Biochemist: A methionine sits at the heart of this site, on a helical face with several acidic residues. The target is a bacterial C4-type zinc ribbon domain-containing protein.

Target: MIQPQTELLVALNHLELMIHEATDEAPKLKAMGFKIDGLEQLQKAQADLEKQLEPAILKQYHRLRQRNGRPVVPVINGNCCGCYIKIPTAQASDAQKNQTLATCGNCGRFLYWPSE

Starting minibinder: QSIRLKIFKDSPNFKYDEDDDDDELVEVLLKAVKKHKKEIKKYNIGIREALFVVVFVILMKNGGASLSKVSRITKKVLKKLQ

Co-folded model of the target and the binder:
Amino acid sequence: MIQPQTELLVALNHLELMIHEATDEAPKLKAMGFKIDGLEQLQKAQADLEKQLEPAILKQYHRLRQRNGRPVVPVINGNCCGCYIKIPTAQASDAQKNQTLATCGNCGRFLYWPSE
Amino acid sequence: QSIRLKIFKDSPNFKYDEDDDDDELVEVLLKAVKKHKKEIKKYNIGIREALFVVVFVILMKNGGASLSKVSRITKKVLKKLQ
Repeated sequence: MIQPQTELLVALNHLELMIHEATDEAPKLKAMGFKIDGLEQLQKAQADLEKQLEPAILKQYHRLRQRNGRPVVPVINGNCCGCYIKIPTAQASDAQKNQTLATCGNCGRFLYWPSE
Repeated sequence: QSIRLKIFKDSPNFKYDEDDDDDELVEVLLKAVKKHKKEIKKYNIGIREALFVVVFVILMKNGGASLSKVSRITKKVLKKLQ
């Protein structure tokens, strides 16, 4: 089970990728005569999702997004997939219990542990 | 990287029925995911996260999205994909 703020961060990261992809496709789709109503729905969902994030967490997310790209990364085999340092075992245990929002001590990225 | 958009675009304009439409949405999403099976195989890591955001957007369009409902629907789709 993932901590609720962590789930929102992961969803926000994916939603931004969807919006970016839809924005890149929009000129081509309009040139073919298609209307893209979904972009407005994605942007409204982004706004609502950001309202559900704590302001300090959202601010950190945007800072990381602008600086490094990939503000939210998985931990795989104990390593941060953003900077590849090993995450302390005690931190992994607390985060997996869904008790705290986890960040990498080296790069500051938000961490999540993928579900099986 | 457009698989999230393809799943979203293949989901019909789902009309929200607050009482019992989880199963209908699950089946629609399952069909959409299966339609893009080859691309999903290529990007298998992260499909849970992609489904989560697609479900979130669909429920927001239809009156609101709770994390528990988004998670429940996502889990049901993933379970049927196994």

Structural biologist: The binder's first and third helices meet over that methionine, M18. Every structure and binding change here is a computational prediction rather than an observation. Substituted residues are always the binder's, and the partners they touch are the target's. Each round starts from, and is compared with, the best design so far, the baseline.

Biochemist: What happens with R4W, G46S and L67E?

Structural biologist: In helix 1, R4 touches H14, L17 and M18 and forms a salt bridge with E21. Loop residue G46 grazes H14, and L67 in helix 4 meets P4 and L8. The variant ranks worse and cannot be placed reliably. Putting a charge beside those nonpolar partners of L67 may contribute.

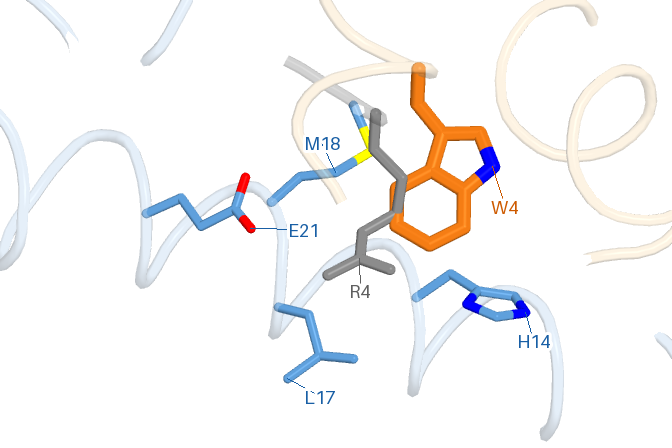
R4W beside target H14, L17, M18 and E21, with the old side chain gray, the new one orange and target residues blue. Dashes in these pictures mark polar contacts in a single prediction; the description keeps to bonds found in a majority of the models.

Biochemist: And F56M with S71R?

Structural biologist: F56 in helix 3 rests on A45 and L49, while S71 in helix 4 hydrogen-bonds to E7. The modelled interface improves, and both are kept. M56 touches A11 and L49, and R71 forms a salt bridge with E7. Charge pairing plausibly helps, though neither substitution is tested alone.

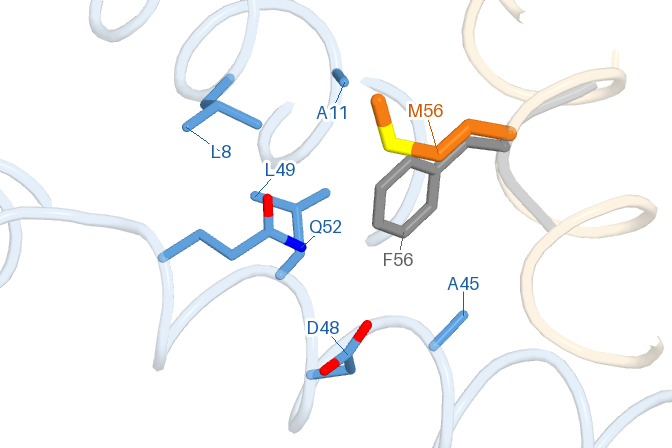
F56M near target A11, A45 and L49.

Biochemist: What about P12F, V53A and V57A?

Structural biologist: Loop residue P12 has no steady partner. In helix 3, V53 touches A11, H14, L15 and M18, and V57 touches Q41, L42 and A45. This ranks better and becomes the baseline. F12 reaches F34, D37 and G38, A53 retains A11 and H14, and A57 keeps a backbone hydrogen bond to Q41. The ring may add an anchor while the alanines ease the fit.

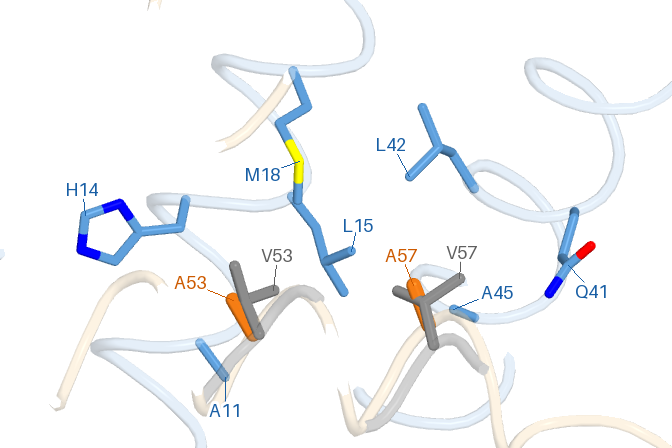
V53A and V57A facing target A11, H14, M18, Q41 and L42.

Biochemist: Suppose two rings gain hydroxyls, F8Y and F52Y?

Structural biologist: F8 in helix 1 lies against F34, G38 and L42, and F52 in helix 3 against E7 and A11. Predicted binding is much weaker. Y8 touches M18, F34 and L42, and Y52 keeps the same partners. Such modest changes hardly explain the drop, though burying a hydroxyl could be costly.

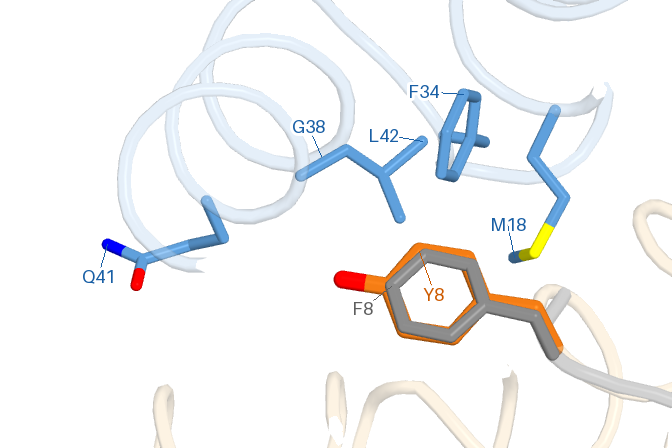
F8Y among target M18, F34, G38 and L42.

Biochemist: How do V54L and R71K fare?

Structural biologist: V54 in helix 3 touches M18, and R71 pairs with E7. The design ranks far worse, with no dependable pose. Both substitutions look conservative, but leucine may crowd M18, and lysine may not reproduce arginine's hydrogen-bonding geometry.

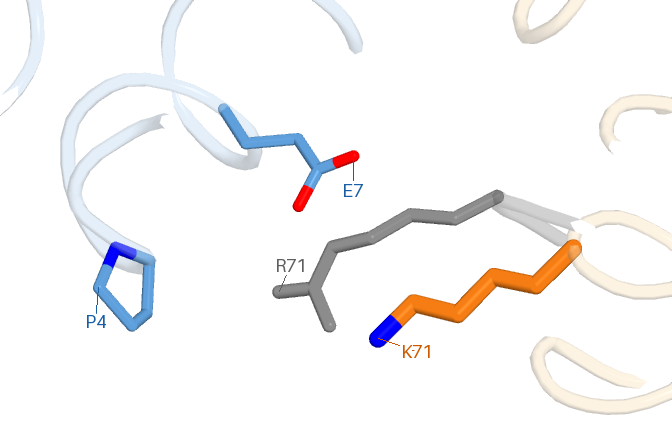
R71K near target P4 and E7.

Biochemist: What follows from F8H, F12D and A50E?

Structural biologist: F8 and F12 share the patch around F34 and G38, while A50 in helix 3 brushes H14. The modelled interface deteriorates sharply, leaving the placement uncertain. Trading two hydrophobic rings for polar groups probably sacrifices packing, and D12 could repel the target's D37.

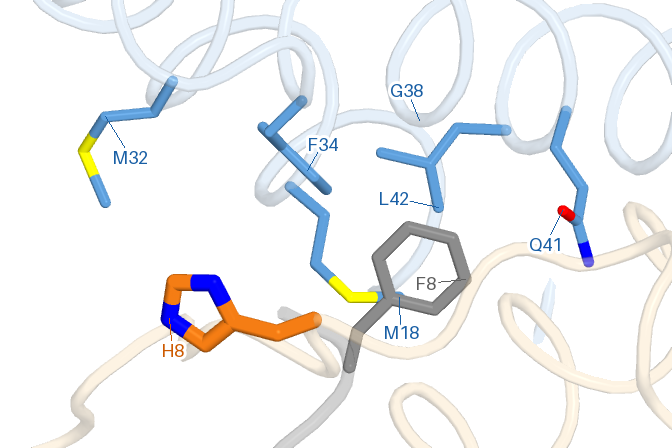
F8H, laid onto the earlier pose, near target M18, F34, G38 and L42.

Biochemist: And L5K, F8I and R48S?

Structural biologist: L5 in helix 1 contacts M18 and E21, F8 contacts F34, G38 and L42, and R48 in helix 3 just reaches S115. This round ranks far worse and yields no trustworthy arrangement. A charge at position 5 and a missing ring at 8 may spoil helix 1's hydrophobic face.

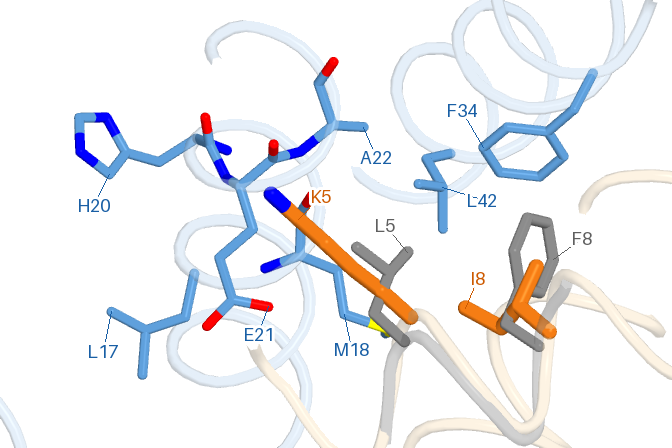
L5K and F8I, laid onto the earlier pose, near target M18, E21, F34 and L42.

Biochemist: What do E49N, F52R and R71I do?

Structural biologist: E49 in helix 3 lies on V10 and Y112, F52 on E7 and A11, and R71 pairs with E7. The variant is predicted to bind far more weakly, and its contacts are unresolved. Arginine at 52 apparently cannot make up for the combined losses.

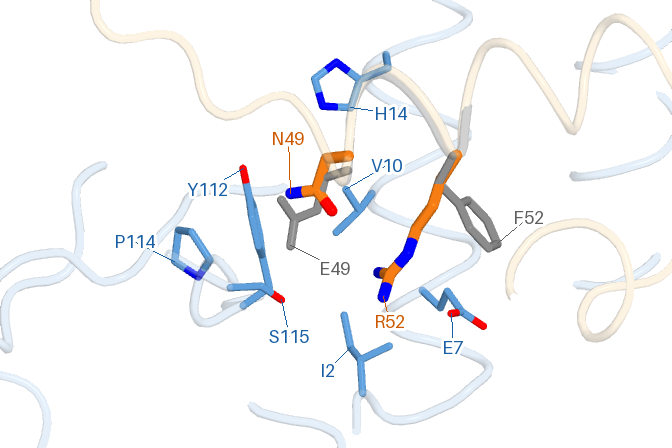
E49N and F52R, laid onto the earlier pose, near target E7, V10 and Y112.

Biochemist: How about L5Y with M56F?

Structural biologist: L5 touches M18 and E21, and M56 now touches only L49. The pair ranks better and is carried forward. Y5 adds contact with A22 and a hydrogen bond to E25, while the restored F56 regains A45. Tyrosine seems suited to this boundary between nonpolar and acidic surface, although either substitution could supply the gain.

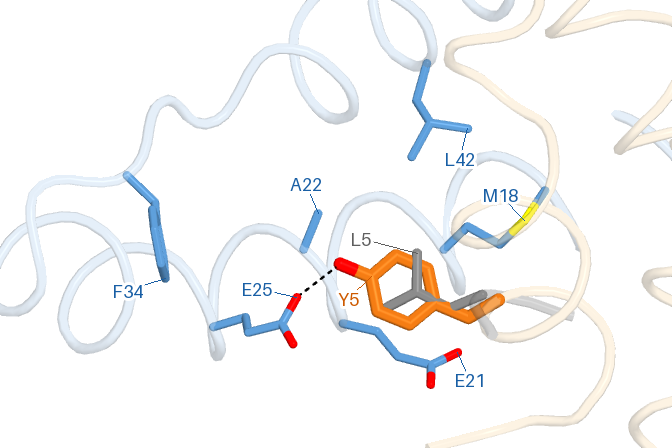
L5Y beside target M18, E21, A22 and E25.

Biochemist: What comes of F8Q, A50T and K61D?

Structural biologist: F8 nestles among M18, G38, Q41 and L42, A50 skims H14, and K61 in helix 3 touches Q41. The modelled interface deteriorates greatly. Q8 retains only M18 and L42, the other two keep their partners, and Y5 loses its bond to E25. Losing the ring may matter, as may adding acid near an acidic surface.

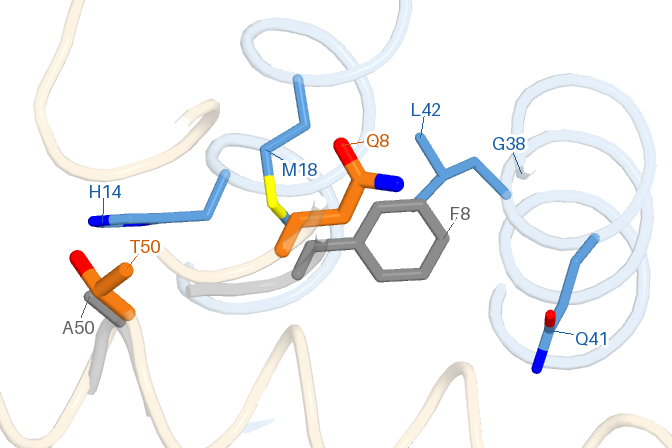
F8Q and A50T near target H14, M18, G38, Q41 and L42.

Biochemist: And Q1R, S2K and F52Y?

Structural biologist: At the binder's tip, Q1 hydrogen-bonds to E25 and S2 to E21, while F52 rests on E7 and A11. This ranks worse. R1 scarcely reaches E21, K2 lies against E21 and E25 without salt bridges, and Y52 bonds to E7. Y5 loses M18 and its bond to E25, so disturbing helix 1 may outweigh any charge attraction.

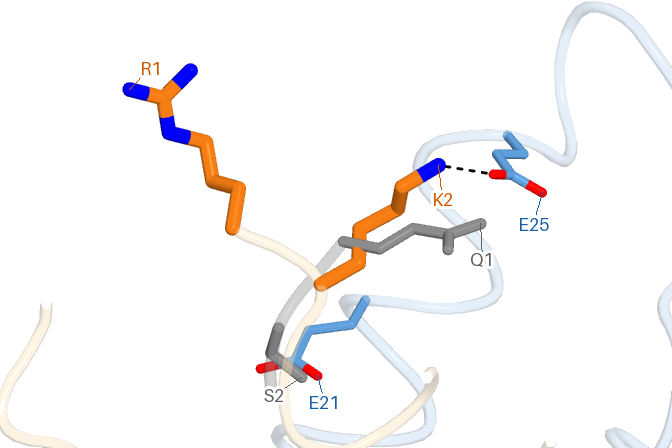
S2K and Q1R near target E21 and E25, with the old binder laid onto the new pose.

Biochemist: What if R4Y accompanies A53V and A57V?

Structural biologist: R4 spans H14, L17 and M18 and pairs with E21. A53 touches A11 and H14, and A57 bonds to Q41. Predicted binding weakens greatly. Y4 bonds to H14 without the salt bridge, V53 regains L15 and M18, and V57 meets L42. The pose shifts, suggesting that the added bulk fits poorly.

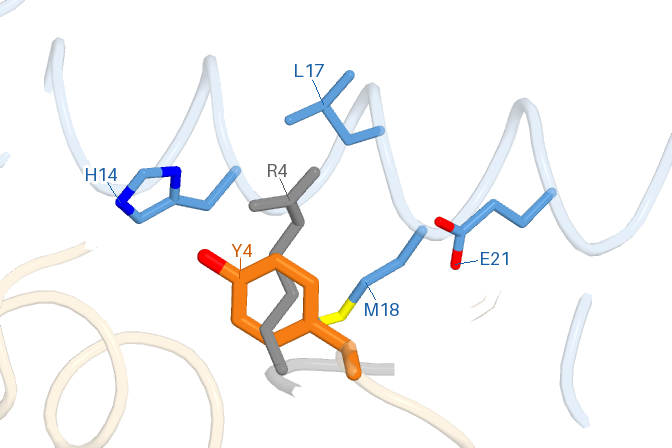
R4Y beside target H14, L17, M18 and E21.

Biochemist: Where do I3V and A53T land?

Structural biologist: I3 in helix 1 has no lasting contact, and A53 faces A11 and H14. The ranking is about level, so the baseline stays. V3 remains unengaged, while T53 adds L15 and a hydrogen bond to H14. Those gains may be offset as R4 loses its salt bridge and V54 leaves M18.

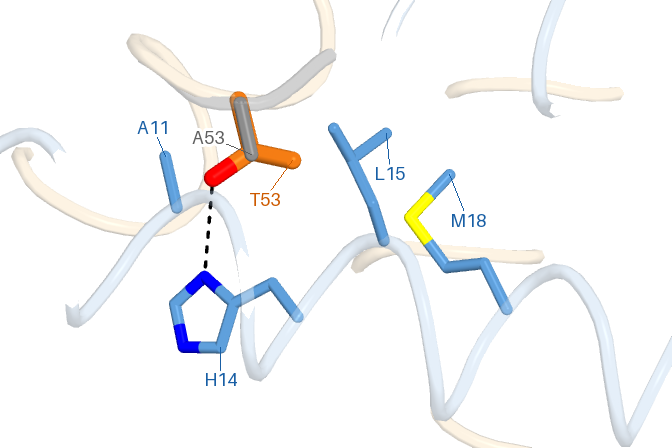
A53T among target A11, H14, L15 and M18.

Biochemist: What about Y5F, V54A and F56W?

Structural biologist: Y5 covers M18, E21 and A22 and bonds to E25. V54 touches M18, and F56 touches A45 and L49. The result ranks far worse. F5 loses M18 and E25, A54 hardly reaches M18, and W56 meets L8 and L49 and bonds to D48. Thinner packing around the methionine is one possible cause.

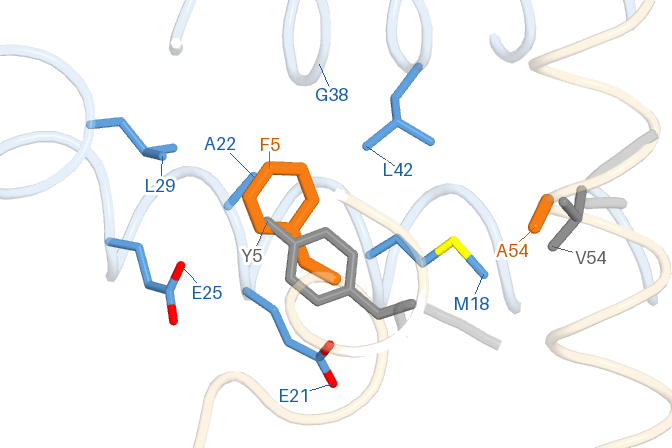
Y5F and V54A near target M18, E21, E25 and L42.

Biochemist: And two leucines, R4L and A50L?

Structural biologist: R4 lies along H14, L17 and M18 and pairs with E21, while A50 grazes H14. Predicted binding is essentially unchanged, and neither is kept. L4 preserves that packing without the salt bridge, and L50 still only brushes H14. The charge at position 4 therefore looks dispensable.

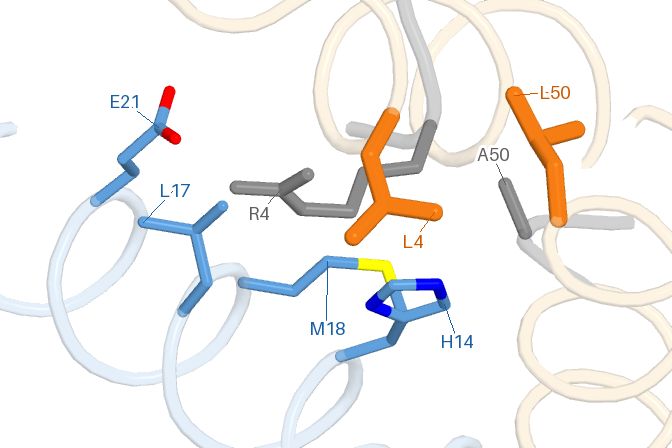
R4L and A50L near target H14, L17, M18 and E21.

Biochemist: How does Q1D with E49Y compare?

Structural biologist: Q1 bonds to E25, while E49 touches V10 and Y112 and hydrogen-bonds to S115. The modelled interface deteriorates. Y49 adds I2, P114 and a bond to N98 but gives up S115, and D1 sits near E21 and E25. Charge repulsion or the lost bonds could be responsible.

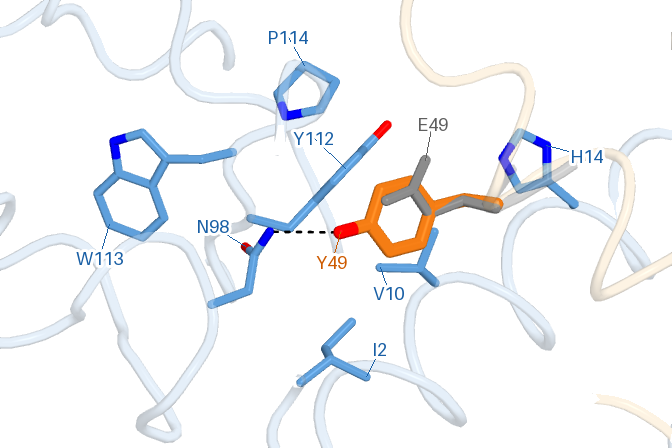
E49Y among target I2, V10, N98, Y112 and P114.

Biochemist: What happens with A50L, M60S and N62Y?

Structural biologist: Along helix 3, A50 skims H14, M60 rests on A45 and D48, and N62 has no steady partner. This ranks better, and all three enter the baseline. S60 keeps A45 and gains a backbone hydrogen bond to K44, L50 grazes H14 and M18, and Y62 stays unengaged. A smaller residue at 60 may let the helix settle, but its effect is not isolated.

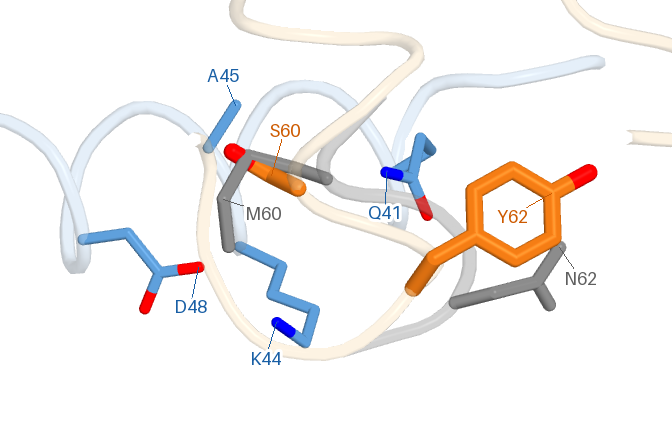
M60S and N62Y with target Q41, K44, A45 and D48.

Biochemist: And R48T with I58L?

Structural biologist: R48 now forms a salt bridge with E7, and I58 in helix 3 lightly touches Q41. The ranking hardly moves, so the baseline stands. T48 just reaches S115, and L58 still brushes Q41. That salt bridge seems expendable, perhaps because R71 also pairs with E7.

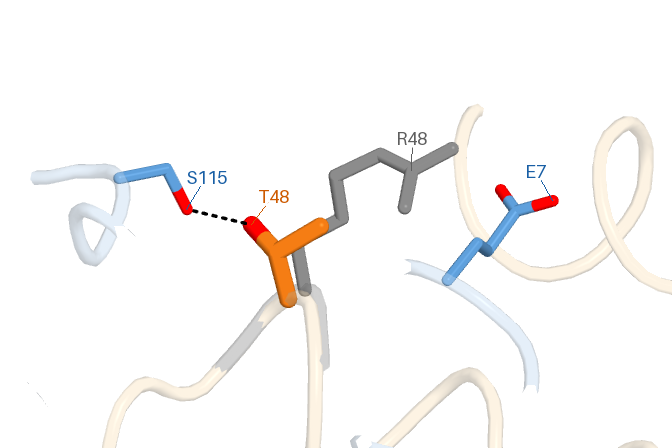
R48T near target E7 and S115.

Biochemist: Which design is best overall?

Structural biologist: The one carrying L5Y, P12F, A50L, V53A, V57A, M60S, N62Y and S71R. It ranks far better than the start, with a confidently predicted interface.

Its sequence: QSIRYKIFKDSFNFKYDEDDDDDELVEVLLKAVKKHKKEIKKYNIGIRELLFAVVFAILSKYGGASLSKVRRITKKVLKKLQ

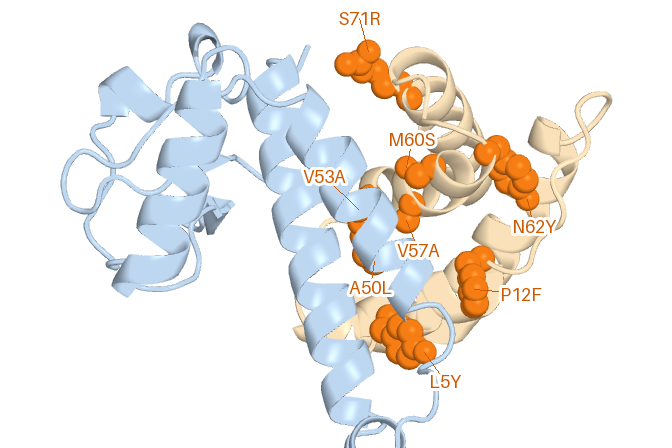
The final complex, target pale blue and binder pale orange, with side chains that differ from the start as orange spheres.

Biochemist: So what does this target want from a binder?

Structural biologist: The predictions favor an aromatic face along helix 1 and its loop: Y5 by the target's E21 and A22, F8 against G38, Q41 and L42, and F12 over D37 and G38. In helix 3 they favor small residues at 53, 57 and 60, with V54 on M18, F52 on A11, F56 on L49, and E49 bonding to S115. Arginine at 71 complements E7, while position 4 accepts arginine or leucine.

Every round that replaces F8 or V54 ranks far worse. Aromatics at 4, replacements for F52, and new acidic residues near the interface also appear only in designs that rank lower. Because the substitutions come in groups, these are changes to avoid on suspicion rather than individually established causes.